# Side-chain chemistry of a minibinder for a bacterial Hsp90 activator homologue

How does a small helical protein cover a surface that is partly greasy and partly polar? Methionines and aromatic rings invite close packing, but neighbouring hydroxyls and backbone groups need new hydrogen-bond partners once water is displaced. Our target, a bacterial protein containing an Activator of Hsp90 ATPase homologue 1/2-like C-terminal domain, poses this problem.

Target sequence: MMSNSHAIHAEPLRLTRELKAPRQLVFEAWTQPEHLQNWMFPKQGFACEYVSVDIRAGGSSLHKMTTPSGYEMWLLTQYEVVSPPDRLVFRQYSSNTAGEIVPNTQISNWPPEIRATVTLEEVGDKTKLAFIWEPINPTAEEAEAFEAARDQHGQGWGGGLNQLELYLGNVSKQ

Starting binder, 65 residues: SELTEEEKKLVEEAVDDALTLVRAGFFDVSSVFSPVFSFFKSYSKDPKTAQKMFDAFLRKFYSRQ

Co-folded model of the target and the binder:
Amino acid sequence: MMSNSHAIHAEPLRLTRELKAPRQLVFEAWTQPEHLQNWMFPKQGFACEYVSVDIRAGGSSLHKMTTPSGYEMWLLTQYEVVSPPDRLVFRQYSSNTAGEIVPNTQISNWPPEIRATVTLEEVGDKTKLAFIWEPINPTAEEAEAFEAARDQHGQGWGGGLNQLELYLGNVSKQ
Amino acid sequence: SELTEEEKKLVEEAVDDALTLVRAGFFDVSSVFSPVFSFFKSYSKDPKTAQKMFDAFLRKFYSRQ
Repeated sequence: MMSNSHAIHAEPLRLTRELKAPRQLVFEAWTQPEHLQNWMFPKQGFACEYVSVDIRAGGSSLHKMTTPSGYEMWLLTQYEVVSPPDRLVFRQYSSNTAGEIVPNTQISNWPPEIRATVTLEEVGDKTKLAFIWEPINPTAEEAEAFEAARDQHGQGWGGGLNQLELYLGNVSKQ
Repeated sequence: SELTEEEKKLVEEAVDDALTLVRAGFFDVSSVFSPVFSFFKSYSKDPKTAQKMFDAFLRKFYSRQ
């Protein structure tokens, strides 16, 4: 790589949650489809079904998200790191039903690849979750497009983390 | 010529879902209307209903932004 001192940077989306659940359970909620299907959506009333699952470094998963009105969309997740009990790194894309990546956004210059990093820290009997979402090697135009729409798109991940919090609250009472 | 009460409920649900999807990063503002119109076509019985759903979405989207 030539002069990395001139690399283009985009301000990442950063979200945190303090979850009332043991770290191992939080990690399982991110890596087991029987958990994922209960929370991997932005809002109550959505449905989620995992149809192909290989959650490991270098693996992928394919899931369908269905809105309350029945609109279906497909998502491919490619995993870079799956490190129990505390670290998950992945890229998520819109796909067709065959798991082929398709364009999701109409935003000019939207980065084609965005990395999500989840880290989990034990805090007493709770877990501190940090979520970082940032484009991979963006052009200057891609970094600008990302920053302009980052907070808007962060509402979806923020919604998903809210669903995780609700889900874990119910599971922990069992 | 008018939407039935059941069609009005379906329009409201579809518009709310589309707004949720846009806010979750699946559409951009400048281009959202083509995919949103296609979304409404999948639930309507005729082009007039799809157009009415789309117009309602535009009004709701702009009034809530």

Every structure and binding effect here is computed, not measured.

Initially, the binder's first helix supplies most contacts. Its Asp17 hydrogen-bonds to the target's Thr67 and Ser69, while Leu21 and the following loop's Phe26 cover the target's methionine-rich strands. Each mutant is built on the reference, the best design so far. Residues belong to the binder unless marked as the target's.

## Aspartate in place of Leu19, tyrosine in place of Phe26, threonine in place of Asp28

This mutant looks like a worse binder than the reference in the prediction. Phe26 originally packs against the target's Met65, Met73 and Leu75, Asp28 grazes its Gln106, and Leu19 makes no lasting contact. The mutant cannot be positioned reliably, leaving the cause open, though aspartate at 19 may destabilize the first helix.

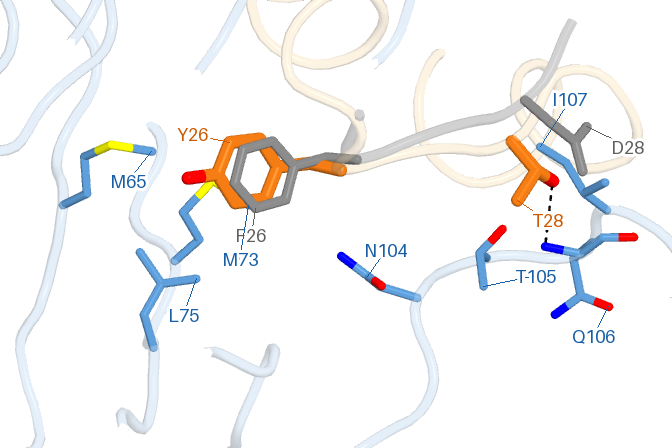
Tyrosine in place of Phe26 and threonine in place of Asp28 near the target's Met73 and Gln106, with old side chains gray, new ones orange and target residues blue. Each close-up shows one of several predicted models, with close polar atoms joined by dashes; the discussion ignores those that don't recur across predictions.

## Glutamine in place of Leu21, leucine in place of Arg23

Affinity is estimated to be far lower than the reference's, and no dependable pose emerges. Beforehand, Leu21 lies against the target's Thr67, Tyr71 and Met73, and Arg23 against its Gln155. Putting an amide on the greasy patch and a hydrocarbon beside a glutamine plausibly mismatches both.

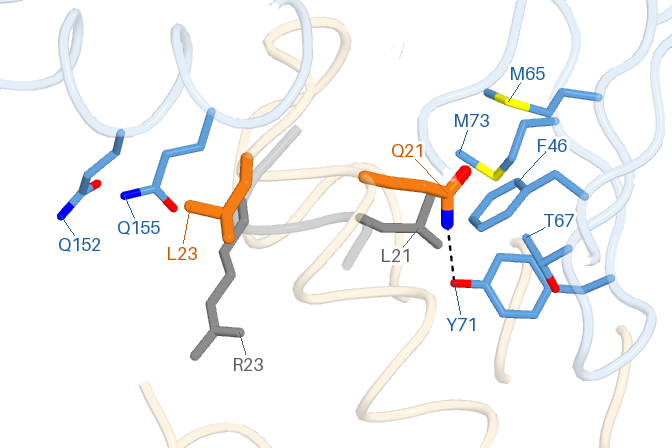
Glutamine in place of Leu21 and leucine in place of Arg23, with the target's Tyr71, Met73 and Gln155.

## Threonine in place of Glu13, tyrosine in place of Phe26, histidine in place of Phe39

Relative to the reference, these mutations are predicted to favor complex formation. The pose shifts, and Thr13 settles against the target's Pro68 and Ser69, where glutamate merely brushed the serine. Tyr26 retains the target's Met65 and Leu75 but leaves Met73.

In the second helix, Phe39 had no stable partner, whereas His39 hydrogen-bonds to the target's Ser69 backbone and packs on its Gly70 and Tyr71. A polar ring may suit this exposed backbone, although no mutation earns sole credit. This becomes the reference.

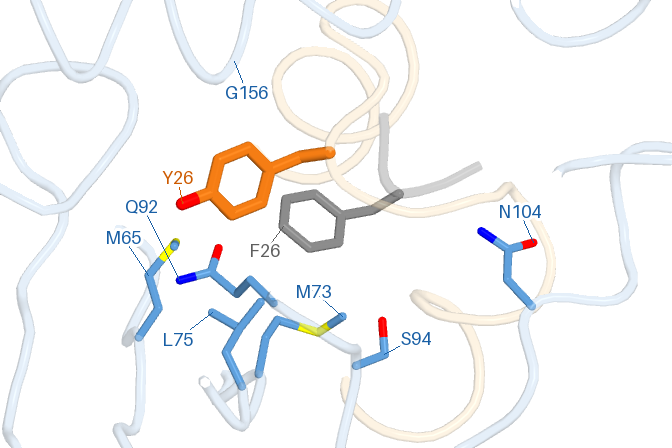
Tyrosine in place of Phe26, with the target's Met65, Met73 and Leu75.

## Lysine in place of Asp17, glutamine in place of Ala24

Against the reference, the prediction is far worse, with no trustworthy pose. Asp17 accepts hydrogen bonds from the target's Thr67 and Ser69, which lysine's side chain cannot do. Ala24 sits lightly against the target's helix around Gly156, where glutamine may lack room.

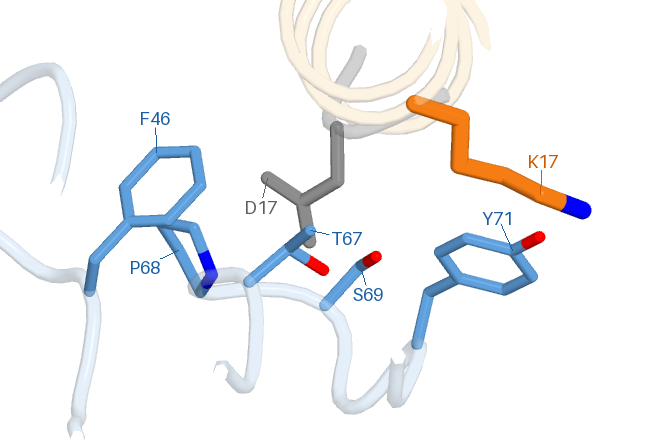
Lysine in place of Asp17, with the target's Thr67 and Ser69.

## Tyrosine in place of Val22, valine in place of Ser30

Predicted binding goes down sharply. Val22 skims the target's Gln152, while Tyr22 makes a backbone hydrogen bond to its His153. Position 30 stays out of steady contact. Elsewhere, Asp17 loses its bond to the target's Thr67, and Leu10 and Thr13 leave its Ser69, perhaps outweighing the gain.

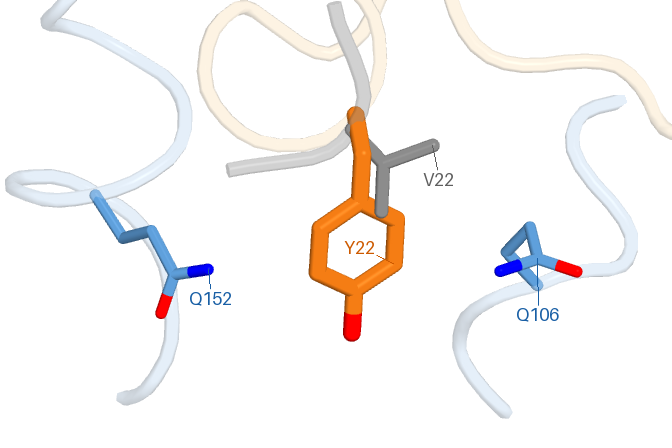
Tyrosine in place of Val22, with the target's Gln106 and Gln152.

## Glutamine in place of Gly25, threonine in place of His39

Modelling places this mutant about level with the reference, which stays. Thr39 gives up histidine's hydrogen bond and packing around the target's Ser69. In the loop, Gln25 turns glycine's faint contact with the target's His153 into a backbone hydrogen bond. The effects may cancel, or both may be small.

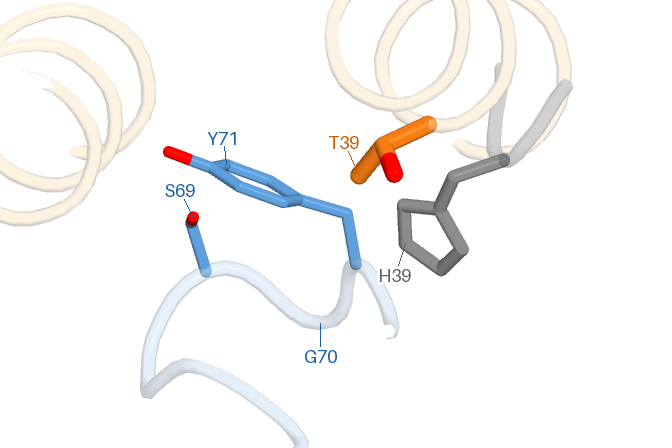
Threonine in place of His39, with the target's Ser69, Gly70 and Tyr71.

## Phenylalanine in place of Leu10, valine in place of Ala14

This mutant looks like a far better binder in the prediction and becomes the reference. Phe10 rests on the target's Ser69 as leucine did, and position 14 remains marginal, so local contacts explain little. The larger side chains may reseat the first helix: the pose shifts, bringing Leu21 and Phe27 onto the target's Tyr71 and Tyr26 onto its Met73.

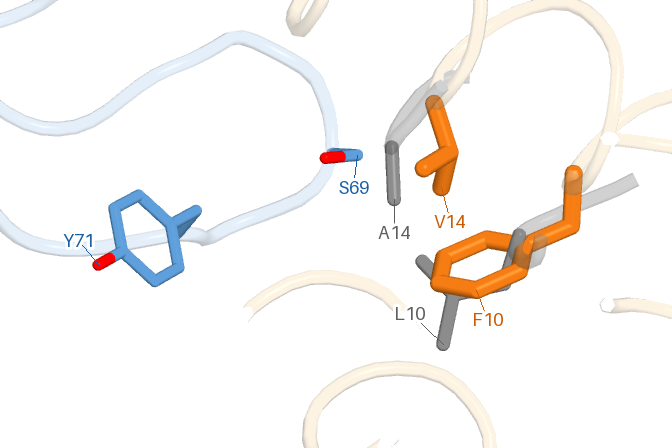
Phenylalanine in place of Leu10 and valine in place of Ala14, with the target's Ser69 and Tyr71.

## Lysine in place of Arg23, isoleucine in place of Thr49

Affinity is estimated to be lower than the reference's. Arg23 only grazes the target's Gln152 and Gln155, whereas Lys23 packs on Gln152 and makes a backbone bond to the target's His153. Position 49, in the third helix, has no steady contact either way. The shifted pose takes Thr13 off the target's Pro68 and Ser69, and Tyr26 off its Met73, possibly costing more than it gains.

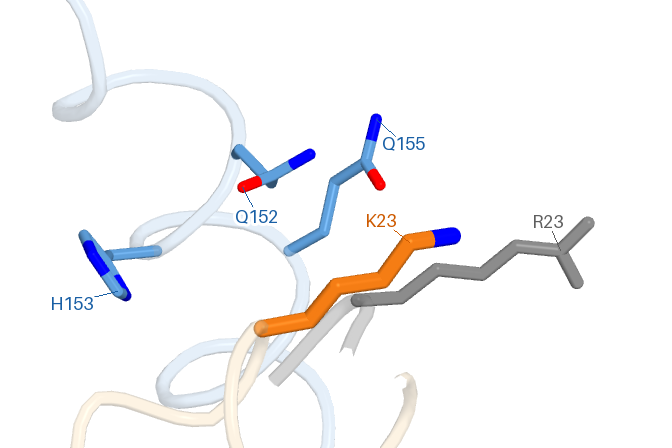
Lysine in place of Arg23, with the target's Gln152, His153 and Gln155.

## Lysine in place of Arg23, serine in place of Ala50, leucine in place of Ala56

These mutations are predicted to strongly disfavor complex formation. Lys23 stays peripheral, like arginine, and positions 50 and 56 never steadily touch the target. Contacts do not explain the drop; replacing helix-favoring alanines may disturb the binder's own fold.

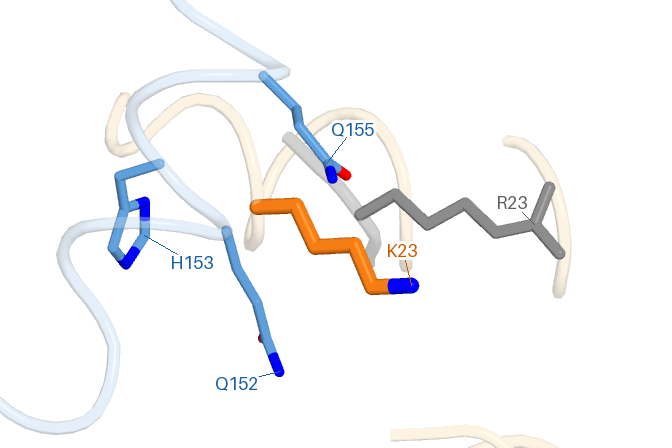
Lysine in place of Arg23 beside the target's Gln152, His153 and Gln155.

## Leucine in place of Phe10, phenylalanine in place of Tyr26

Compared with the reference, this double reversion is predicted to be worse. Leu10 hardly reaches the target's Ser69, which phenylalanine covered. Phe26 adds the target's Leu75 to its methionine contacts, but His39 loses a hydrogen bond to the target's Ser69 and packing on its Tyr71. A looser hold around that serine may be responsible.

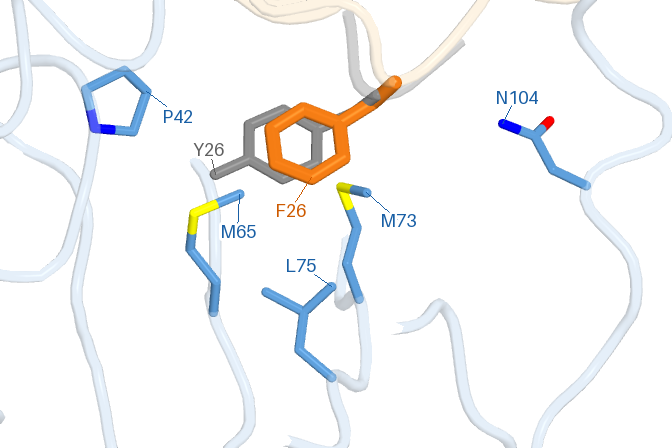
Phenylalanine in place of Tyr26, with the target's Met65, Met73 and Leu75.

## Lysine in place of Arg23, threonine in place of Asp28

Predicted binding goes up, making this the new reference. Lys23 remains at the fringe of the target's Gln152 and Gln155. Thr28 brushes the target's Ile107, much as aspartate did, so contacts offer no clear explanation. Removing a charge beside an isoleucine could help, but both mutations also occur in mutants that fared worse, so context probably matters.

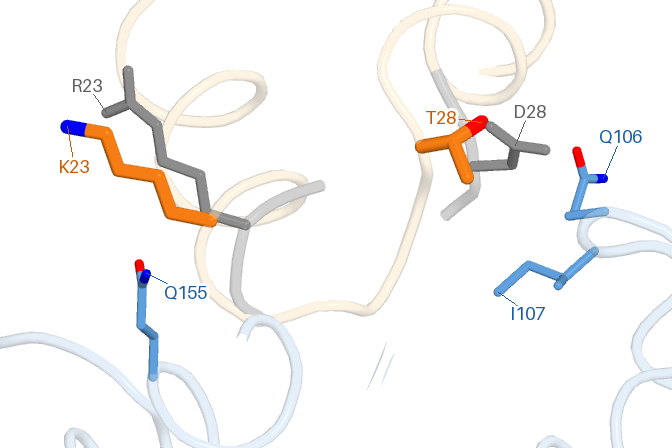
Lysine in place of Arg23 and threonine in place of Asp28, with the target's Ile107 and Gln155.

## Tyrosine in place of Thr13, serine in place of Asp17

The calculation places this mutant far below the reference. Tyr13 preserves threonine's packing on the target's Pro68 and Ser69. Ser17 still touches the target's Thr67 but makes none of aspartate's hydrogen bonds. That loss is the likelier cause, since serine is shorter and uncharged.

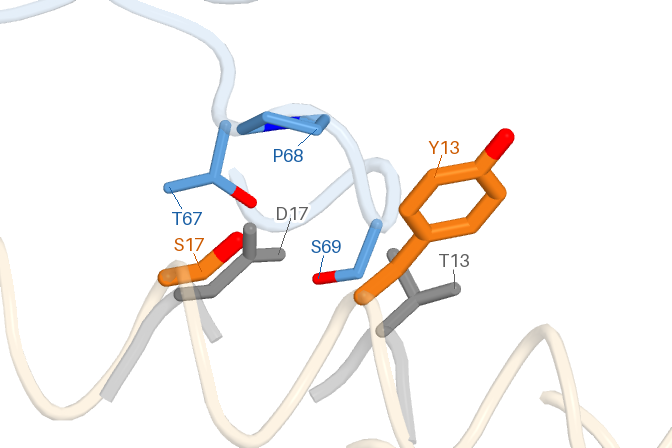
Tyrosine in place of Thr13 and serine in place of Asp17, with the target's Thr67, Pro68 and Ser69.

## Serine in place of Thr20, isoleucine in place of Leu21

This mutant looks like a far worse binder in the model. Ser20 trades packing on the target's Lys43 for a hydrogen bond, and Ile21 keeps leucine's partners. Yet the pose shifts, pulling Phe10 and Thr13 off the target's Ser69. Even a missing methyl or a relocated branch may change how the helix sits.

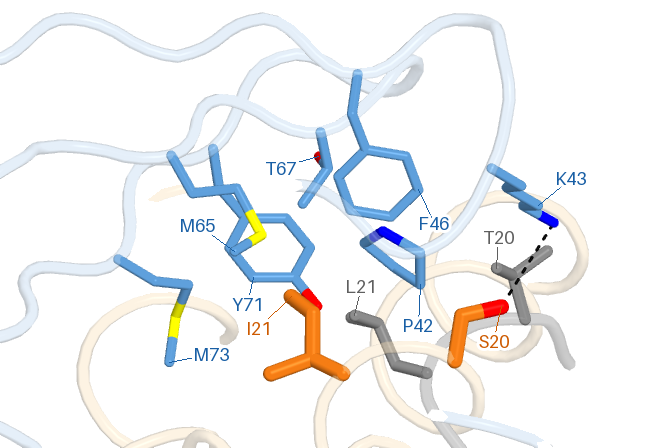
Serine in place of Thr20 and isoleucine in place of Leu21, with the target's Lys43, Phe46 and Met73.

## Serine in place of Lys23, tyrosine in place of Ala24

Estimated affinity is far lower than the reference's. Both original residues touch lightly, whereas Ser23 packs on the target's Gln152 and Tyr24 reaches its Pro42, Met65, Gly156 and Trp157. The pose moves, and Val22 loses its backbone bond to the target's Gln152. The ring may add contact only by displacing the binder.

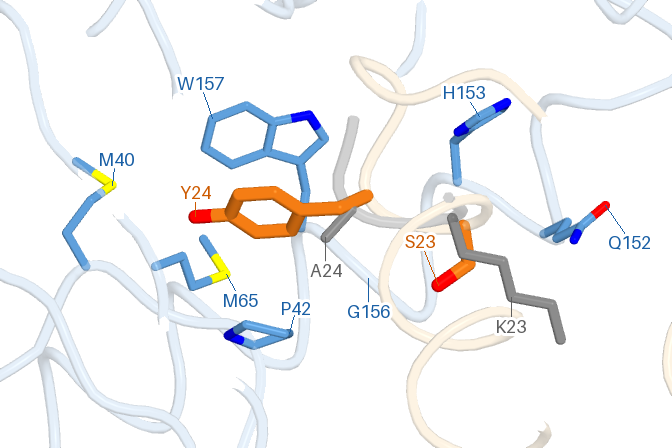
Serine in place of Lys23 and tyrosine in place of Ala24 near the target's Gln152 and Trp157, with the old binder overlaid on the new pose.

## Glutamate in place of Thr13, tyrosine in place of Leu21, alanine in place of Lys23

Complex formation is predicted to be strongly disfavored. Glu13 loses threonine's packing on the target's Pro68 and Ser69. Tyr21 keeps the target's Met73 and gains Met65 but abandons its Phe46, Thr67 and Tyr71, suggesting a poor fit in leucine's space. In the shifted pose, Ala23 replaces lysine's light contacts with a backbone bond to the target's Gly156.

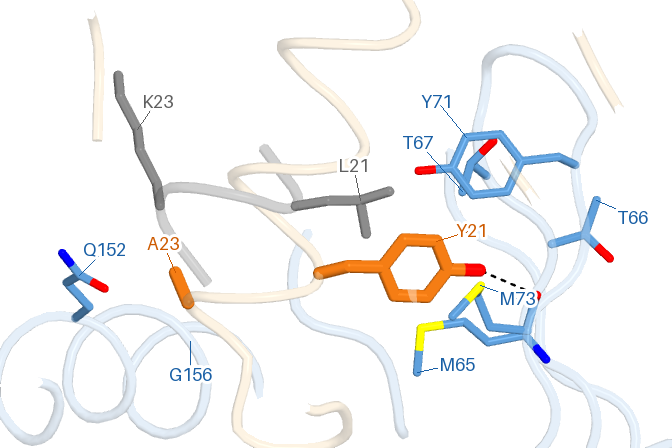
Tyrosine in place of Leu21 and alanine in place of Lys23, with the target's Met65, Met73 and Gly156.

## Glycine in place of Ala24, phenylalanine in place of Tyr26

Set against the reference, the prediction is far worse. Gly24, like alanine, touches only lightly. As the pose shifts, Phe26 leaves the target's Met65 and Met73 for its Trp157. Phenylalanine reached those methionines in earlier designs, so glycine may be loosening the helix end that positions the ring.

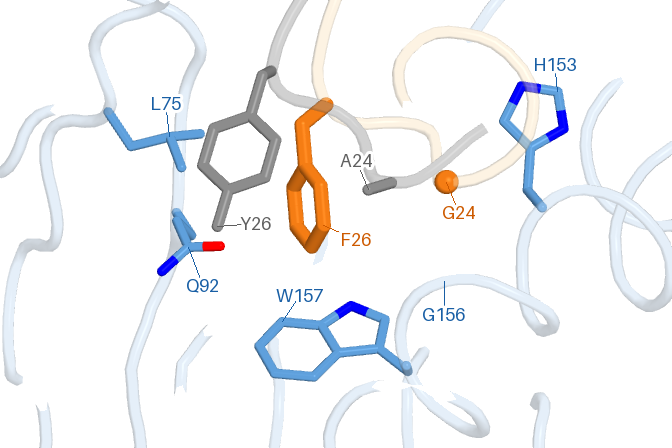
Glycine in place of Ala24 and phenylalanine in place of Tyr26 near the target's Gly156 and Trp157, with the old binder overlaid on the new pose.

## Tyrosine in place of Asp17, glutamine in place of His39

Predicted binding falls steeply, and the binder finds no reliable position. Both original side chains hydrogen-bond to the target's Ser69. Replacing them together probably dismantles this polar anchor, with tyrosine too bulky for aspartate's role.

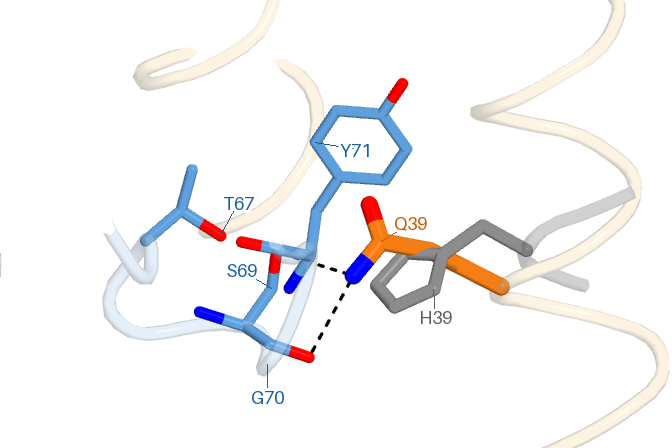
Glutamine in place of His39, with the target's Ser69, Gly70 and Tyr71.

## Valine in place of Gly25, threonine in place of Ser31, valine in place of Pro35

Modelling places this mutant far below the reference. Val25 loses glycine's backbone bond to the target's His153, perhaps because a β-branched residue restricts the loop. In the second helix, Thr31 loses serine's packing on the target's Gln106, while Val35 adds the target's Met73 to proline's contact with Tyr71. The pose shifts, and Phe10 and Thr13 leave the target's Ser69.

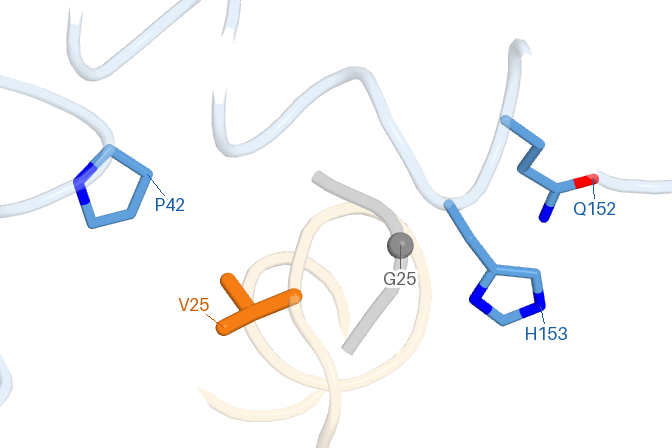
Valine in place of Gly25, with the target's Pro42, Gln152 and His153.

## What the target asks of a binder

The best design carries Phe10, Thr13, Val14, Lys23, Tyr26, Thr28 and His39. It is predicted to bind far better than the starting design, with a confidently modelled interface.

Final binder: SELTEEEKKFVETVVDDALTLVKAGYFTVSSVFSPVFSHFKSYSKDPKTAQKMFDAFLRKFYSRQ

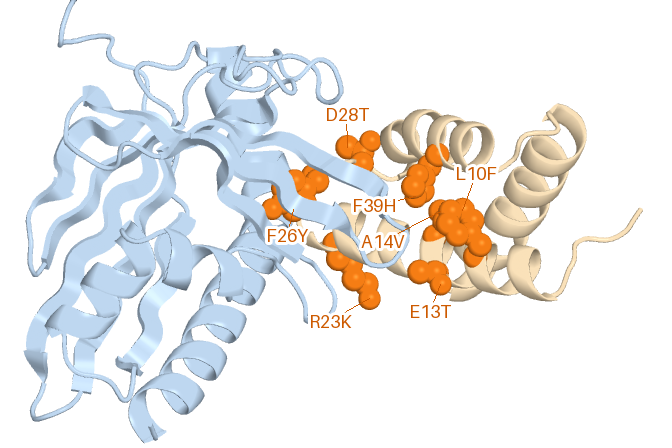
The final complex, with the target pale blue, the binder pale orange and side chains differing from the start as orange spheres.

Since mutations always come in groups, each positional preference is an inference. The predictions favor a polar anchor at the target's Thr67 and Ser69: a short carboxylate at 17, flanked by aromatic Phe10 and compact Thr13, with Val14 nearby. His39 adds hydrogen bonds, though it may be replaceable.

Alongside, they favor Thr20 against the target's Lys43 and Phe46, and leucine's shape at 21 against its Phe46, Thr67, Tyr71 and Met73. An aromatic ring at 26, preferably tyrosine, covers the target's methionines, while Phe27 and Pro35 meet its Tyr71. Toward the target's helix, they favor alanine at 24, with Val22 and Gly25 making backbone bonds.

The predictions argue against replacing Asp17 or Leu21, enlarging or removing the side chain at 24, and gaining contacts elsewhere at the expense of those around the target's Ser69.